Substitutions in a minibinder designed against EspC

The target was the excreted virulence factor EspC (Type VII ESX diderm) from Actinomycetes.

Target sequence: MPKADTDWMRRRADDIDAVARQVKKQLGVADEAETALRSGAAGWSFLGGLGQLEDRWEDLNKVLRDELEEAAENIRFNASEYDGNENVLTELWHDLGARG

Starting binder sequence: MSPEKVILKIYRRYAKIQDELNKEGEKKVSKEFKKHKKDKDDPLSDSDKKIVLKFVKEPNSLNKDTIKSLKKLYKKMKS

This is the structural model for those sequences.
């Protein structure tokens, strides 16, 4: 198990960023779908409720994107600190897992 | 917390909340389609139904791809 391999850590950070980019693309596609809905189904009485669902979906995916980007940044920071200070790396990973 | 545990926590929260949103959307659309099915003077075209169904189902399809990616990432980080 490559516990101290900073190249491995940086490659995993790249993998996390790839998922974050996938989420960014999903947000762009969702914007196009919202436009199609409002123009194609204009006048439907429950469109307001569907809009609220889309807002919540968008908020969730924006949070997911931000959390993934933060996790990737923290892994890269820890890899740099791990080369010089293993105790700091351990504490940072603990804080990322803590609630609040 | 180890990197794989951080990703697992994110994956579980995302999958749970997305499942709740998808179920809510399907329930809301099903309820509205049943209400309009009995009202012949409130026209609900097939194209309107397709647009609404696409809007509800498209987030679910995108979420499934993201959930798969997170699961693969967790397995890679766990090993």

Every structure and binding outcome described here was computed rather than measured.

1. The first variant was R13→L/L44→I. Binder R13, in helix 1, had formed a salt bridge with target E67, and binder L44, in the loop between the helices, had rested against target W44. With these substitutions, the binder was predicted to bind less tightly, and the starting design remained the incumbent. I44 kept the tryptophan contact, whereas L13 found no stable partner, making the lost charge pair the likelier cause.

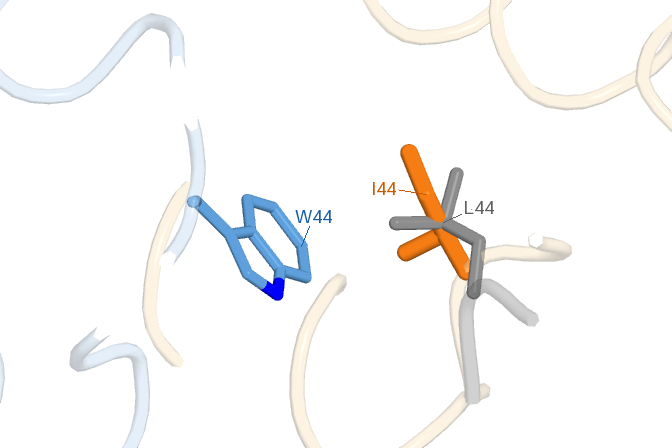
Binder L44→I beside target W44, with the old side chain in gray, the new one in orange and target residues in blue. These views use one predicted model apiece and draw its polar contacts as dashes; a bond that most other predictions lack is treated as absent in the text.

2. I17→L/L70→R replaced a helix 1 residue that lay against target L60 and a helix 2 residue that contacted target V19 and L68. The predicted outcome for target engagement was a large loss, and the incumbent stood. The binder could not be placed reliably. Burying a charge among aliphatic side chains was a plausible cause, although I17→L was not tested separately.

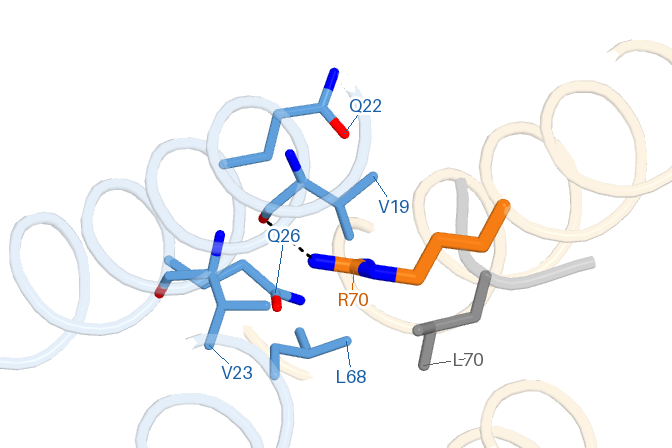
Binder L70→R with target V19, Q22, V23, Q26 and L68.

3. D65→M/L73→I altered helix 2, where D65 had grazed target Q22 and L73 had leaned on target D15 and I16. Predicted affinity fell sharply, and the variant was dropped. No dependable bound arrangement emerged, so contacts could not explain the loss or assign it to either substitution.

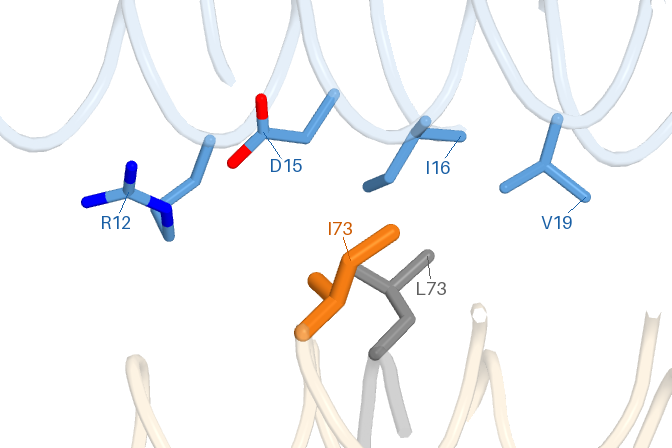
Binder L73→I with target R12, D15, I16 and V19.

4. In Q18→N/P59→N, the original helix 1 glutamine had hydrogen-bonded to target W57 and contacted target L60, while the helix 2 proline had lain against W57. When both were replaced, modelled binding rose greatly, and this variant became the incumbent. N18 only brushed L60, but N59 kept the W57 contact and added a hydrogen bond to target E54. Binder L70 exchanged target V19 for L64, and binder F55 and T66 lost interactions with target L50 and Q22, respectively. The new hydrogen bond or removal of a helical proline may have helped, but neither substitution was isolated.

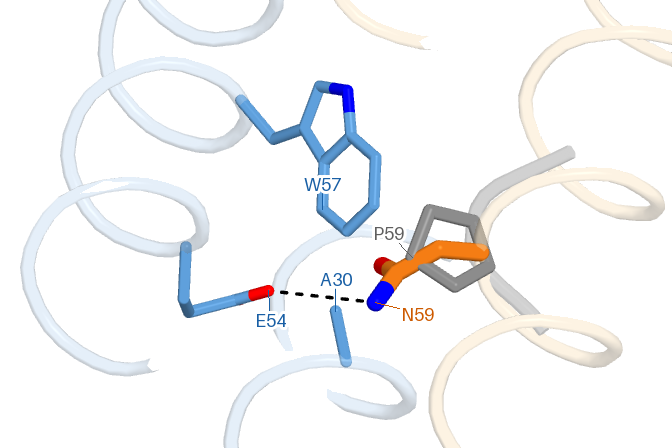
Binder P59→N with target A30, E54 and W57.

5. D65→Q/S79→M changed two marginal contacts: D65 in helix 2 had skimmed target Q22 and Q26, and the C-terminal S79 had skimmed target W8. The binder was expected to bind about as tightly as the incumbent, which was retained. Q65 lay against Q22 and hydrogen-bonded to Q26, while M79 stayed peripheral. The added polar contact may merely have replaced interactions with water.

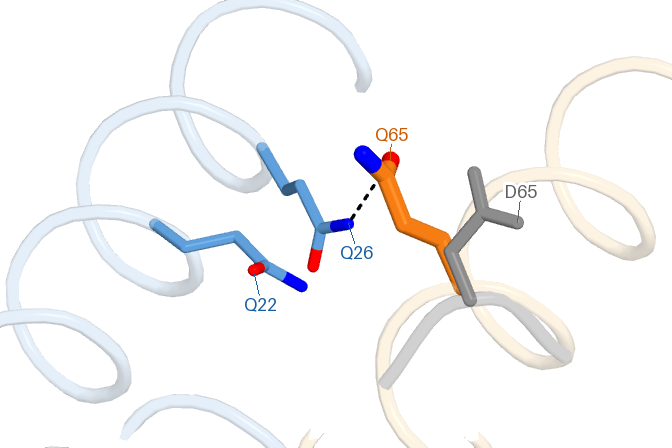
Binder D65→Q with target Q22 and Q26.

6. L73→Y/K76→Q modified the end of helix 2, where L73 had contacted target D15, I16 and V19, and K76 had paired with the charge of D15. The computed outcome was a severe loss of engagement, and the incumbent was kept. No trustworthy complex was obtained. Tyrosine may have crowded the leucine site, and neutral glutamine could not supply a salt bridge.

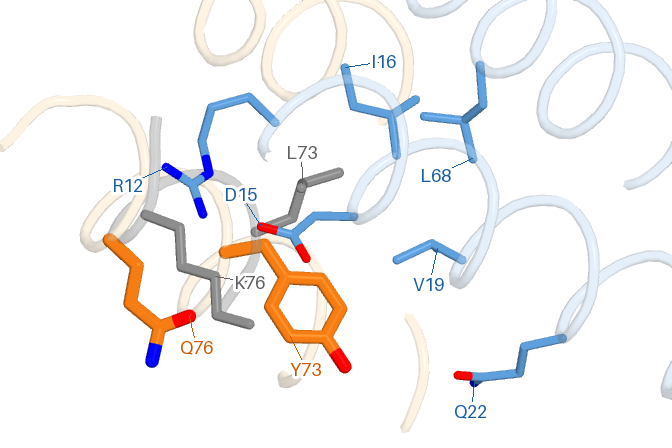
Binder L73→Y/K76→Q laid onto the earlier design's pose, with target R12, D15, I16, V19, Q22 and L68.

7. R13→H/F33→L replaced two helix 1 residues, the arginine paired with target E67 and a phenylalanine resting on target W44. Predicted affinity went down, and the variant was set aside. H13 scarcely reached E67, L33 held no lasting contact, and binder V52 also lost W44. Histidine, being shorter and mostly neutral, probably substituted poorly for arginine, although reduced packing on the tryptophan could also have contributed.

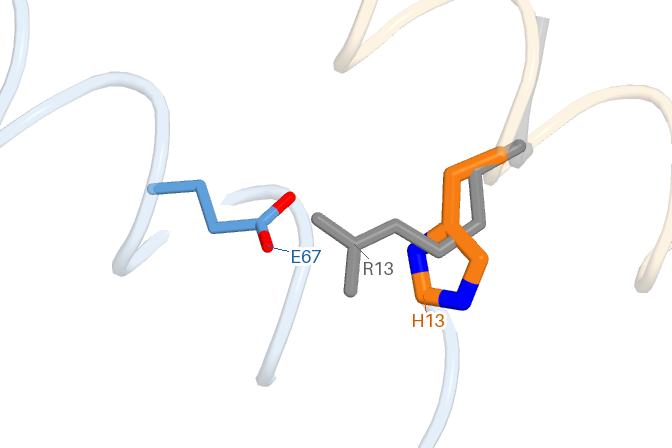
Binder R13→H with target E67.

8. In H36→R/S69→A, the helix 1 histidine had contacted target W44, and the helix 2 serine had touched target V19 and hydrogen-bonded to target Q22. When these were applied, modelled binding stayed essentially flat, leaving the incumbent in place. R36 hydrogen-bonded to target S45, and A69 kept only the V19 contact. The bond from binder N59 to target E54 also disappeared, suggesting that both lost hydrogen bonds were dispensable or compensated.

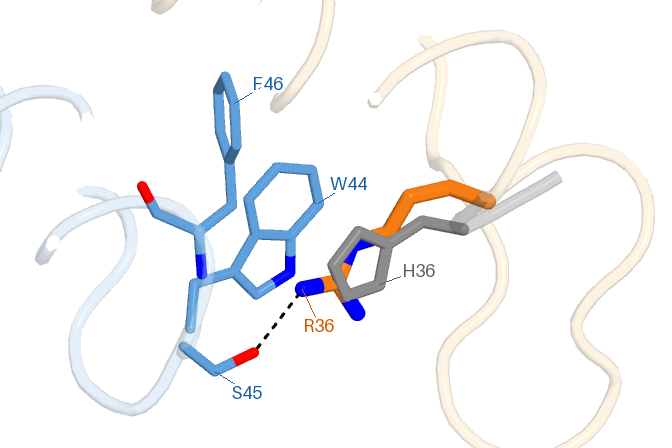
Binder H36→R with target W44, S45 and F46.

9. K28→Y/N63→S exchanged a helix 1 lysine that had grazed target G49 and a helix 2 asparagine that had grazed target W57 and N61. With this pair, the binder was predicted to bind more tightly, and it became the incumbent. Y28 hydrogen-bonded to the backbone of target F46 and nestled against F46, G49, L50 and L53, while S63 only brushed W57. Tyrosine probably suited this patch because its ring could cover nonpolar surface while its hydroxyl could satisfy a backbone group, though the two substitutions were not separated.

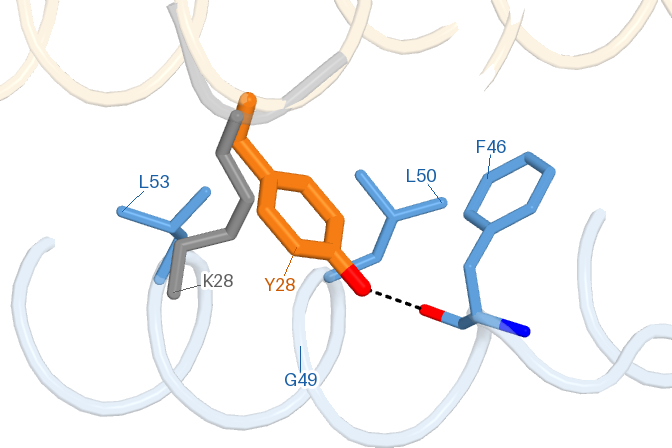
Binder K28→Y with target F46, G49, L50 and L53.

10. Y28→R/L73→I removed that tyrosine from the target F46–L53 patch and replaced the helix 2 leucine contacting target D15 and I16. The predicted outcome for engagement was a loss, so the incumbent stood. R28 kept F46 and L53 and hydrogen-bonded to the G49 backbone, but approached the like charge of target R56, which lost its salt bridge to binder E24. Repulsion and reduced coverage were plausible causes. I73 kept its contacts and added target V19, but having also appeared in variant 3, it could not be cleared.

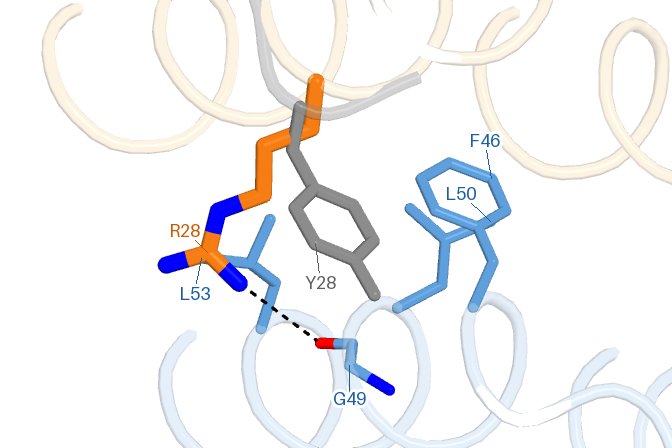
Binder Y28→R with target F46, G49, L50 and L53.

11. G25→T/M77→A changed a helix 1 glycine at the edge of target L53 and a helix 2 methionine lying on target R12 and I16. Predicted affinity stayed about the same, and neither substitution was retained at this stage. T25 still only skimmed L53, and A77 made faint contact with target W8 and R12. New contacts from binder P3, F55 and L73 to target W8, L50 and V19, respectively, may have offset the lost methionine packing.

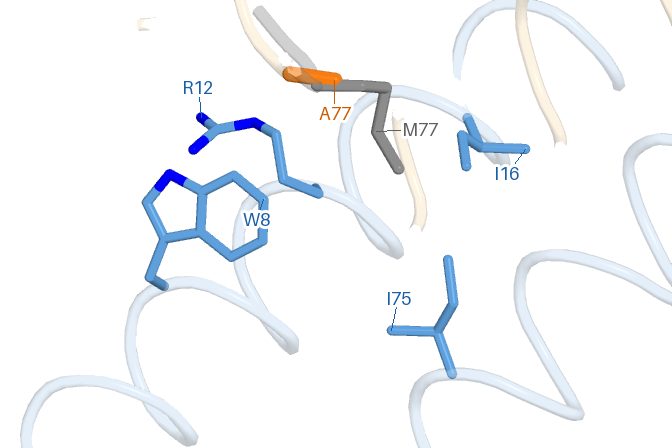
Binder M77→A with target W8, R12, I16 and I75.

12. In I10→Y/M77→E, the helix 1 isoleucine had contacted target E67 and L68, and the helix 2 methionine target R12 and I16. When both were replaced, computed binding dropped steeply, and the incumbent was kept. Y10 lay against target L64 and E67 but missed L68, and E77 touched R12 without a salt bridge. Since alanine had been tolerated at 77, an oversized ring at 10 or a charge near I16 seemed likelier causes than the absence of methionine.

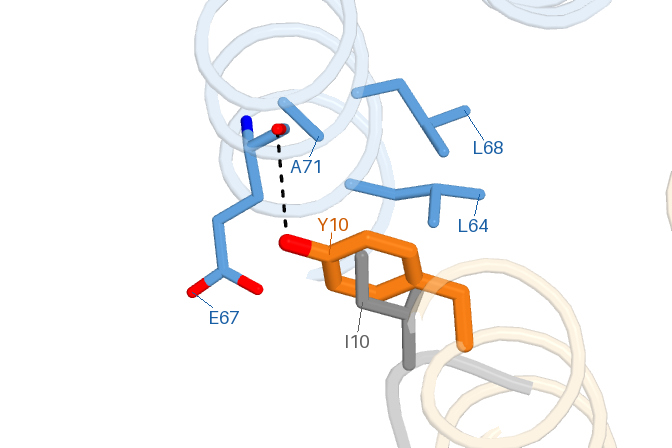
Binder I10→Y with target L64, E67, L68 and A71.

13. E24→W/L70→Y replaced the helix 1 partner in a salt bridge with target R56 and the helix 2 leucine seated on target L64 and L68. The binder was predicted to bind far less tightly and was discarded. W24 contacted target L53, which binder Y28 no longer reached. Y70 hardly met L68, and binder I10 and Y14 lost contact with target L68 and N61, respectively. As in variant 2, a larger residue at 70 may have disturbed the fit, here alongside a lost charge pair.

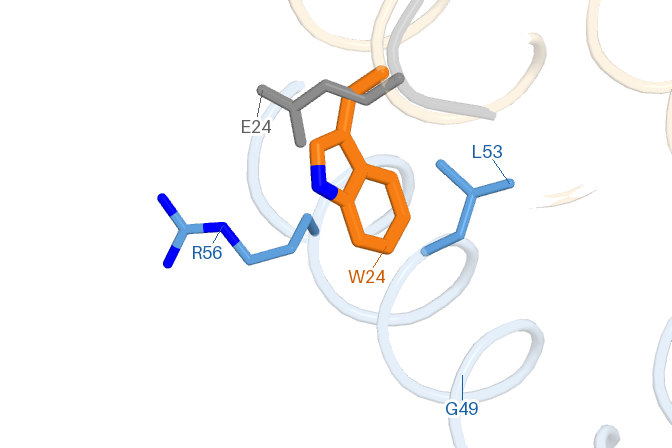
Binder E24→W with target G49, L53 and R56.

14. I10→N/D42→E altered the helix 1 isoleucine on target E67 and L68 and a loop aspartate that had skirted target G43, W44 and S45. The predicted outcome was no appreciable change in engagement, and the incumbent remained. N10 contacted target L64 and E67, while E42 lay against W44 and hydrogen-bonded to the side chain and backbone of S45. Position 10 apparently tolerated a compact, neutral polar residue, unless gains in the loop masked a cost.

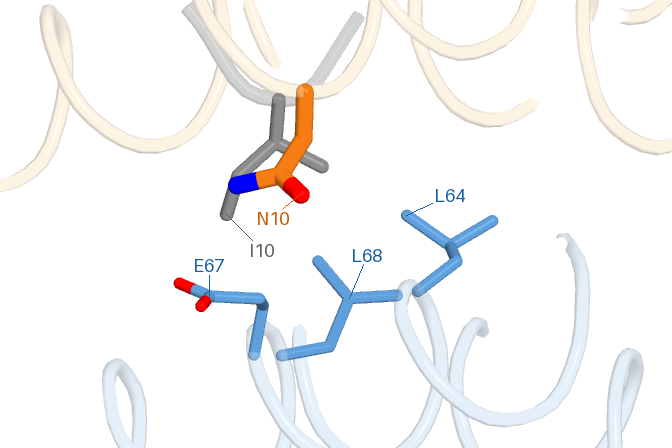
Binder I10→N with target L64, E67 and L68.

15. L62→M/K76→R made two conservative changes in helix 2. L62 had contacted target Q26 and W57, with a hydrogen bond from its backbone to Q26, and K76 had touched target R12 and formed a salt bridge with target D15. Predicted affinity was about level, so the incumbent was kept. M62 preserved those interactions and added target V29 and A30, while R76 kept the salt bridge but not R12. Conserved chemistry probably explained the tolerance.

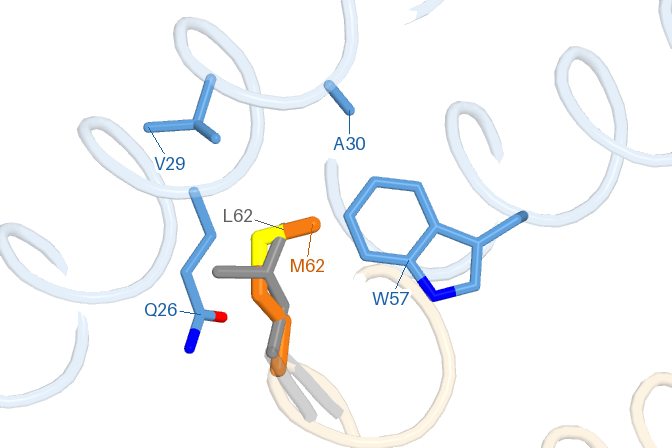
Binder L62→M with target Q26, V29, A30 and W57.

16. I10→E/D65→K placed an acid in helix 1, where isoleucine had contacted target E67 and L68, and a base in helix 2, where aspartate had grazed target Q22 and Q26. With both applied, modelled binding fell drastically, and the variant was dropped. Its placement on the target was uncertain. Given the tolerance of asparagine at 10, repulsion from E67 was a reasonable inference, but K65 could also have been responsible.

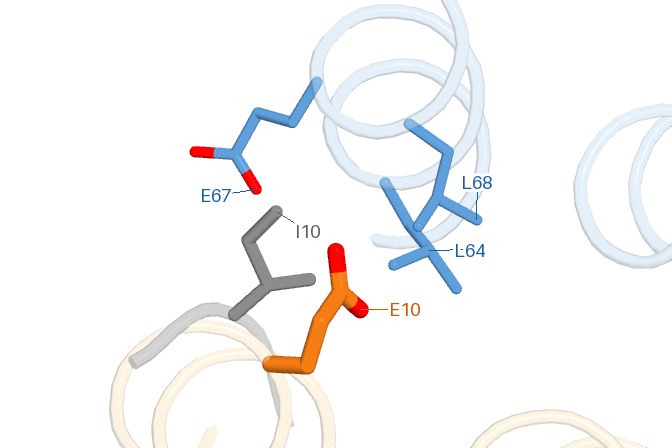
Binder I10→E laid onto the earlier design's pose, with target L64, E67 and L68.

17. I7→F/R13→K changed two helix 1 residues, which had contacted target I16 and formed the salt bridge with target E67, respectively. The binder was expected to bind less tightly, and the incumbent stood. K13 preserved the bridge, but F7 lay on target L68 instead of I16. Binder I10 lost L68, and binder M77 lost target R12. The bulkier ring may have disrupted neighboring packing, or lysine may have been an imperfect replacement for arginine.

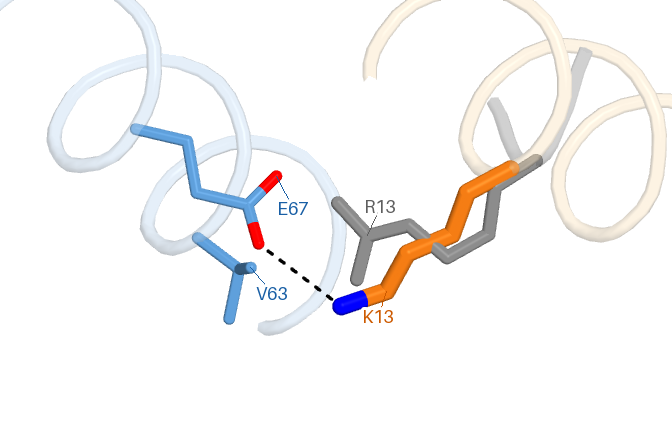
Binder R13→K with target V63 and E67.

18. G25→T/D42→N replaced the helix 1 glycine bordering target L53 and the loop aspartate bordering target G43, W44 and S45. The predicted outcome for engagement was an improvement, and this variant became the incumbent. T25 only brushed target L50 and L53, whereas N42 settled against W44. Binder H36 gained contact with W44 as binder V52 lost it, and binder N59 regained target W57. A neutral amide may have suited the tryptophan better than an acid. Threonine may also have stabilized the helix, a benefit that M77→A could have masked in variant 11.

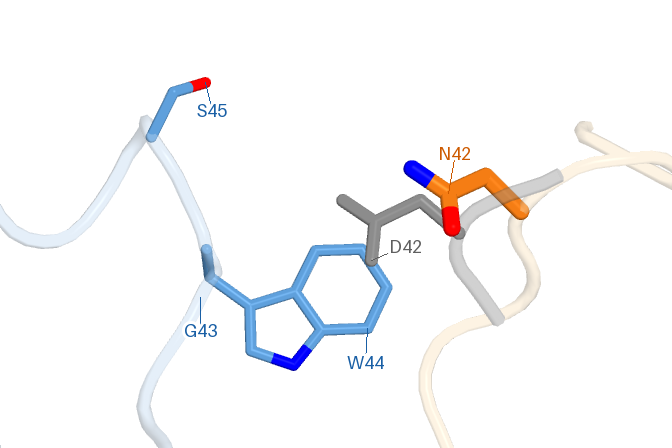
Binder D42→N with target G43, W44 and S45.

19. In L21→M/Y28→G, both in helix 1, the leucine had contacted target R56 and W57, and the tyrosine had covered target F46, G49, L50 and L53. Predicted affinity went down, and the incumbent was retained. M21 kept both contacts, but G28 scarcely touched F46, and binder H36 and N42 lost their packing on target W44. Removal of the ring and its hydrogen bond was the likely cause, consistent with variants 9 and 10.

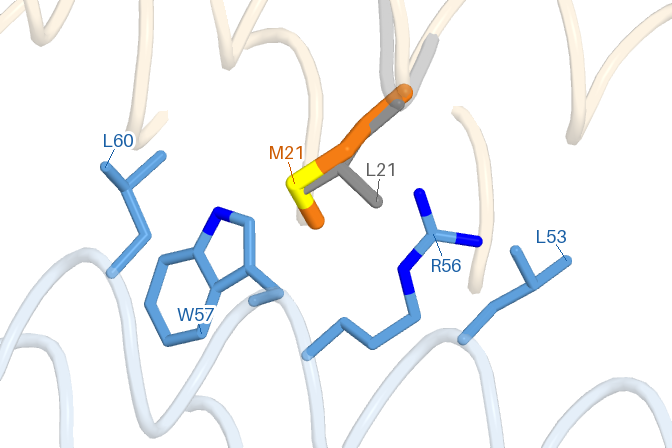
Binder L21→M with target L53, R56, W57 and L60.

The best design overall was variant 18, carrying Q18→N/G25→T/K28→Y/D42→N/P59→N/N63→S. Its modelled interface was confident, and its predicted binding was far stronger than that of the starting design.

Final binder sequence: MSPEKVILKIYRRYAKINDELNKETEKYVSKEFKKHKKDKDNPLSDSDKKIVLKFVKENNSLSKDTIKSLKKLYKKMKS

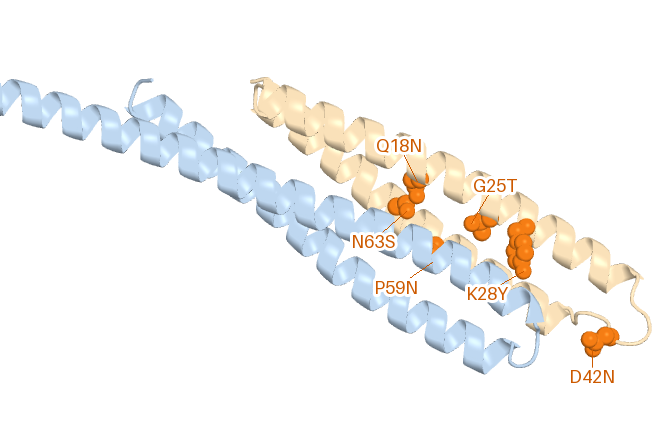
The final complex, with the target in pale blue, the binder in pale orange and side chains that differ from the start as orange spheres.

Although substitutions were always tested in pairs, the predictions favored a consistent pattern. Aliphatic binder residues I7, I17, L70 and L73, together with Y14, covered target I16, L60, L64 and L68, while binder L21, F55 and L62 packed around target W57 and L37. Tyrosine was favored at binder position 28, over target F46–L53. The improved designs also carried asparagine at 59, near target E54 and W57, and at 42, beside target W44. Three salt bridges persisted: binder R13 with target E67, binder E24 with target R56, and binder K76, for which arginine also served, with target D15.

The predictions disfavored variants that broke those charge pairs, placed an acid at binder position 10 or arginine at 28 near like charges, or buried a charge at 70. Aromatic rings at 7, 10, 24, 70 and 73 likewise appeared only in variants with weaker predicted binding. Extra peripheral hydrogen bonds often brought no computed gain, so the favored binder combined closely fitting nonpolar side chains with complementary charges along their edges.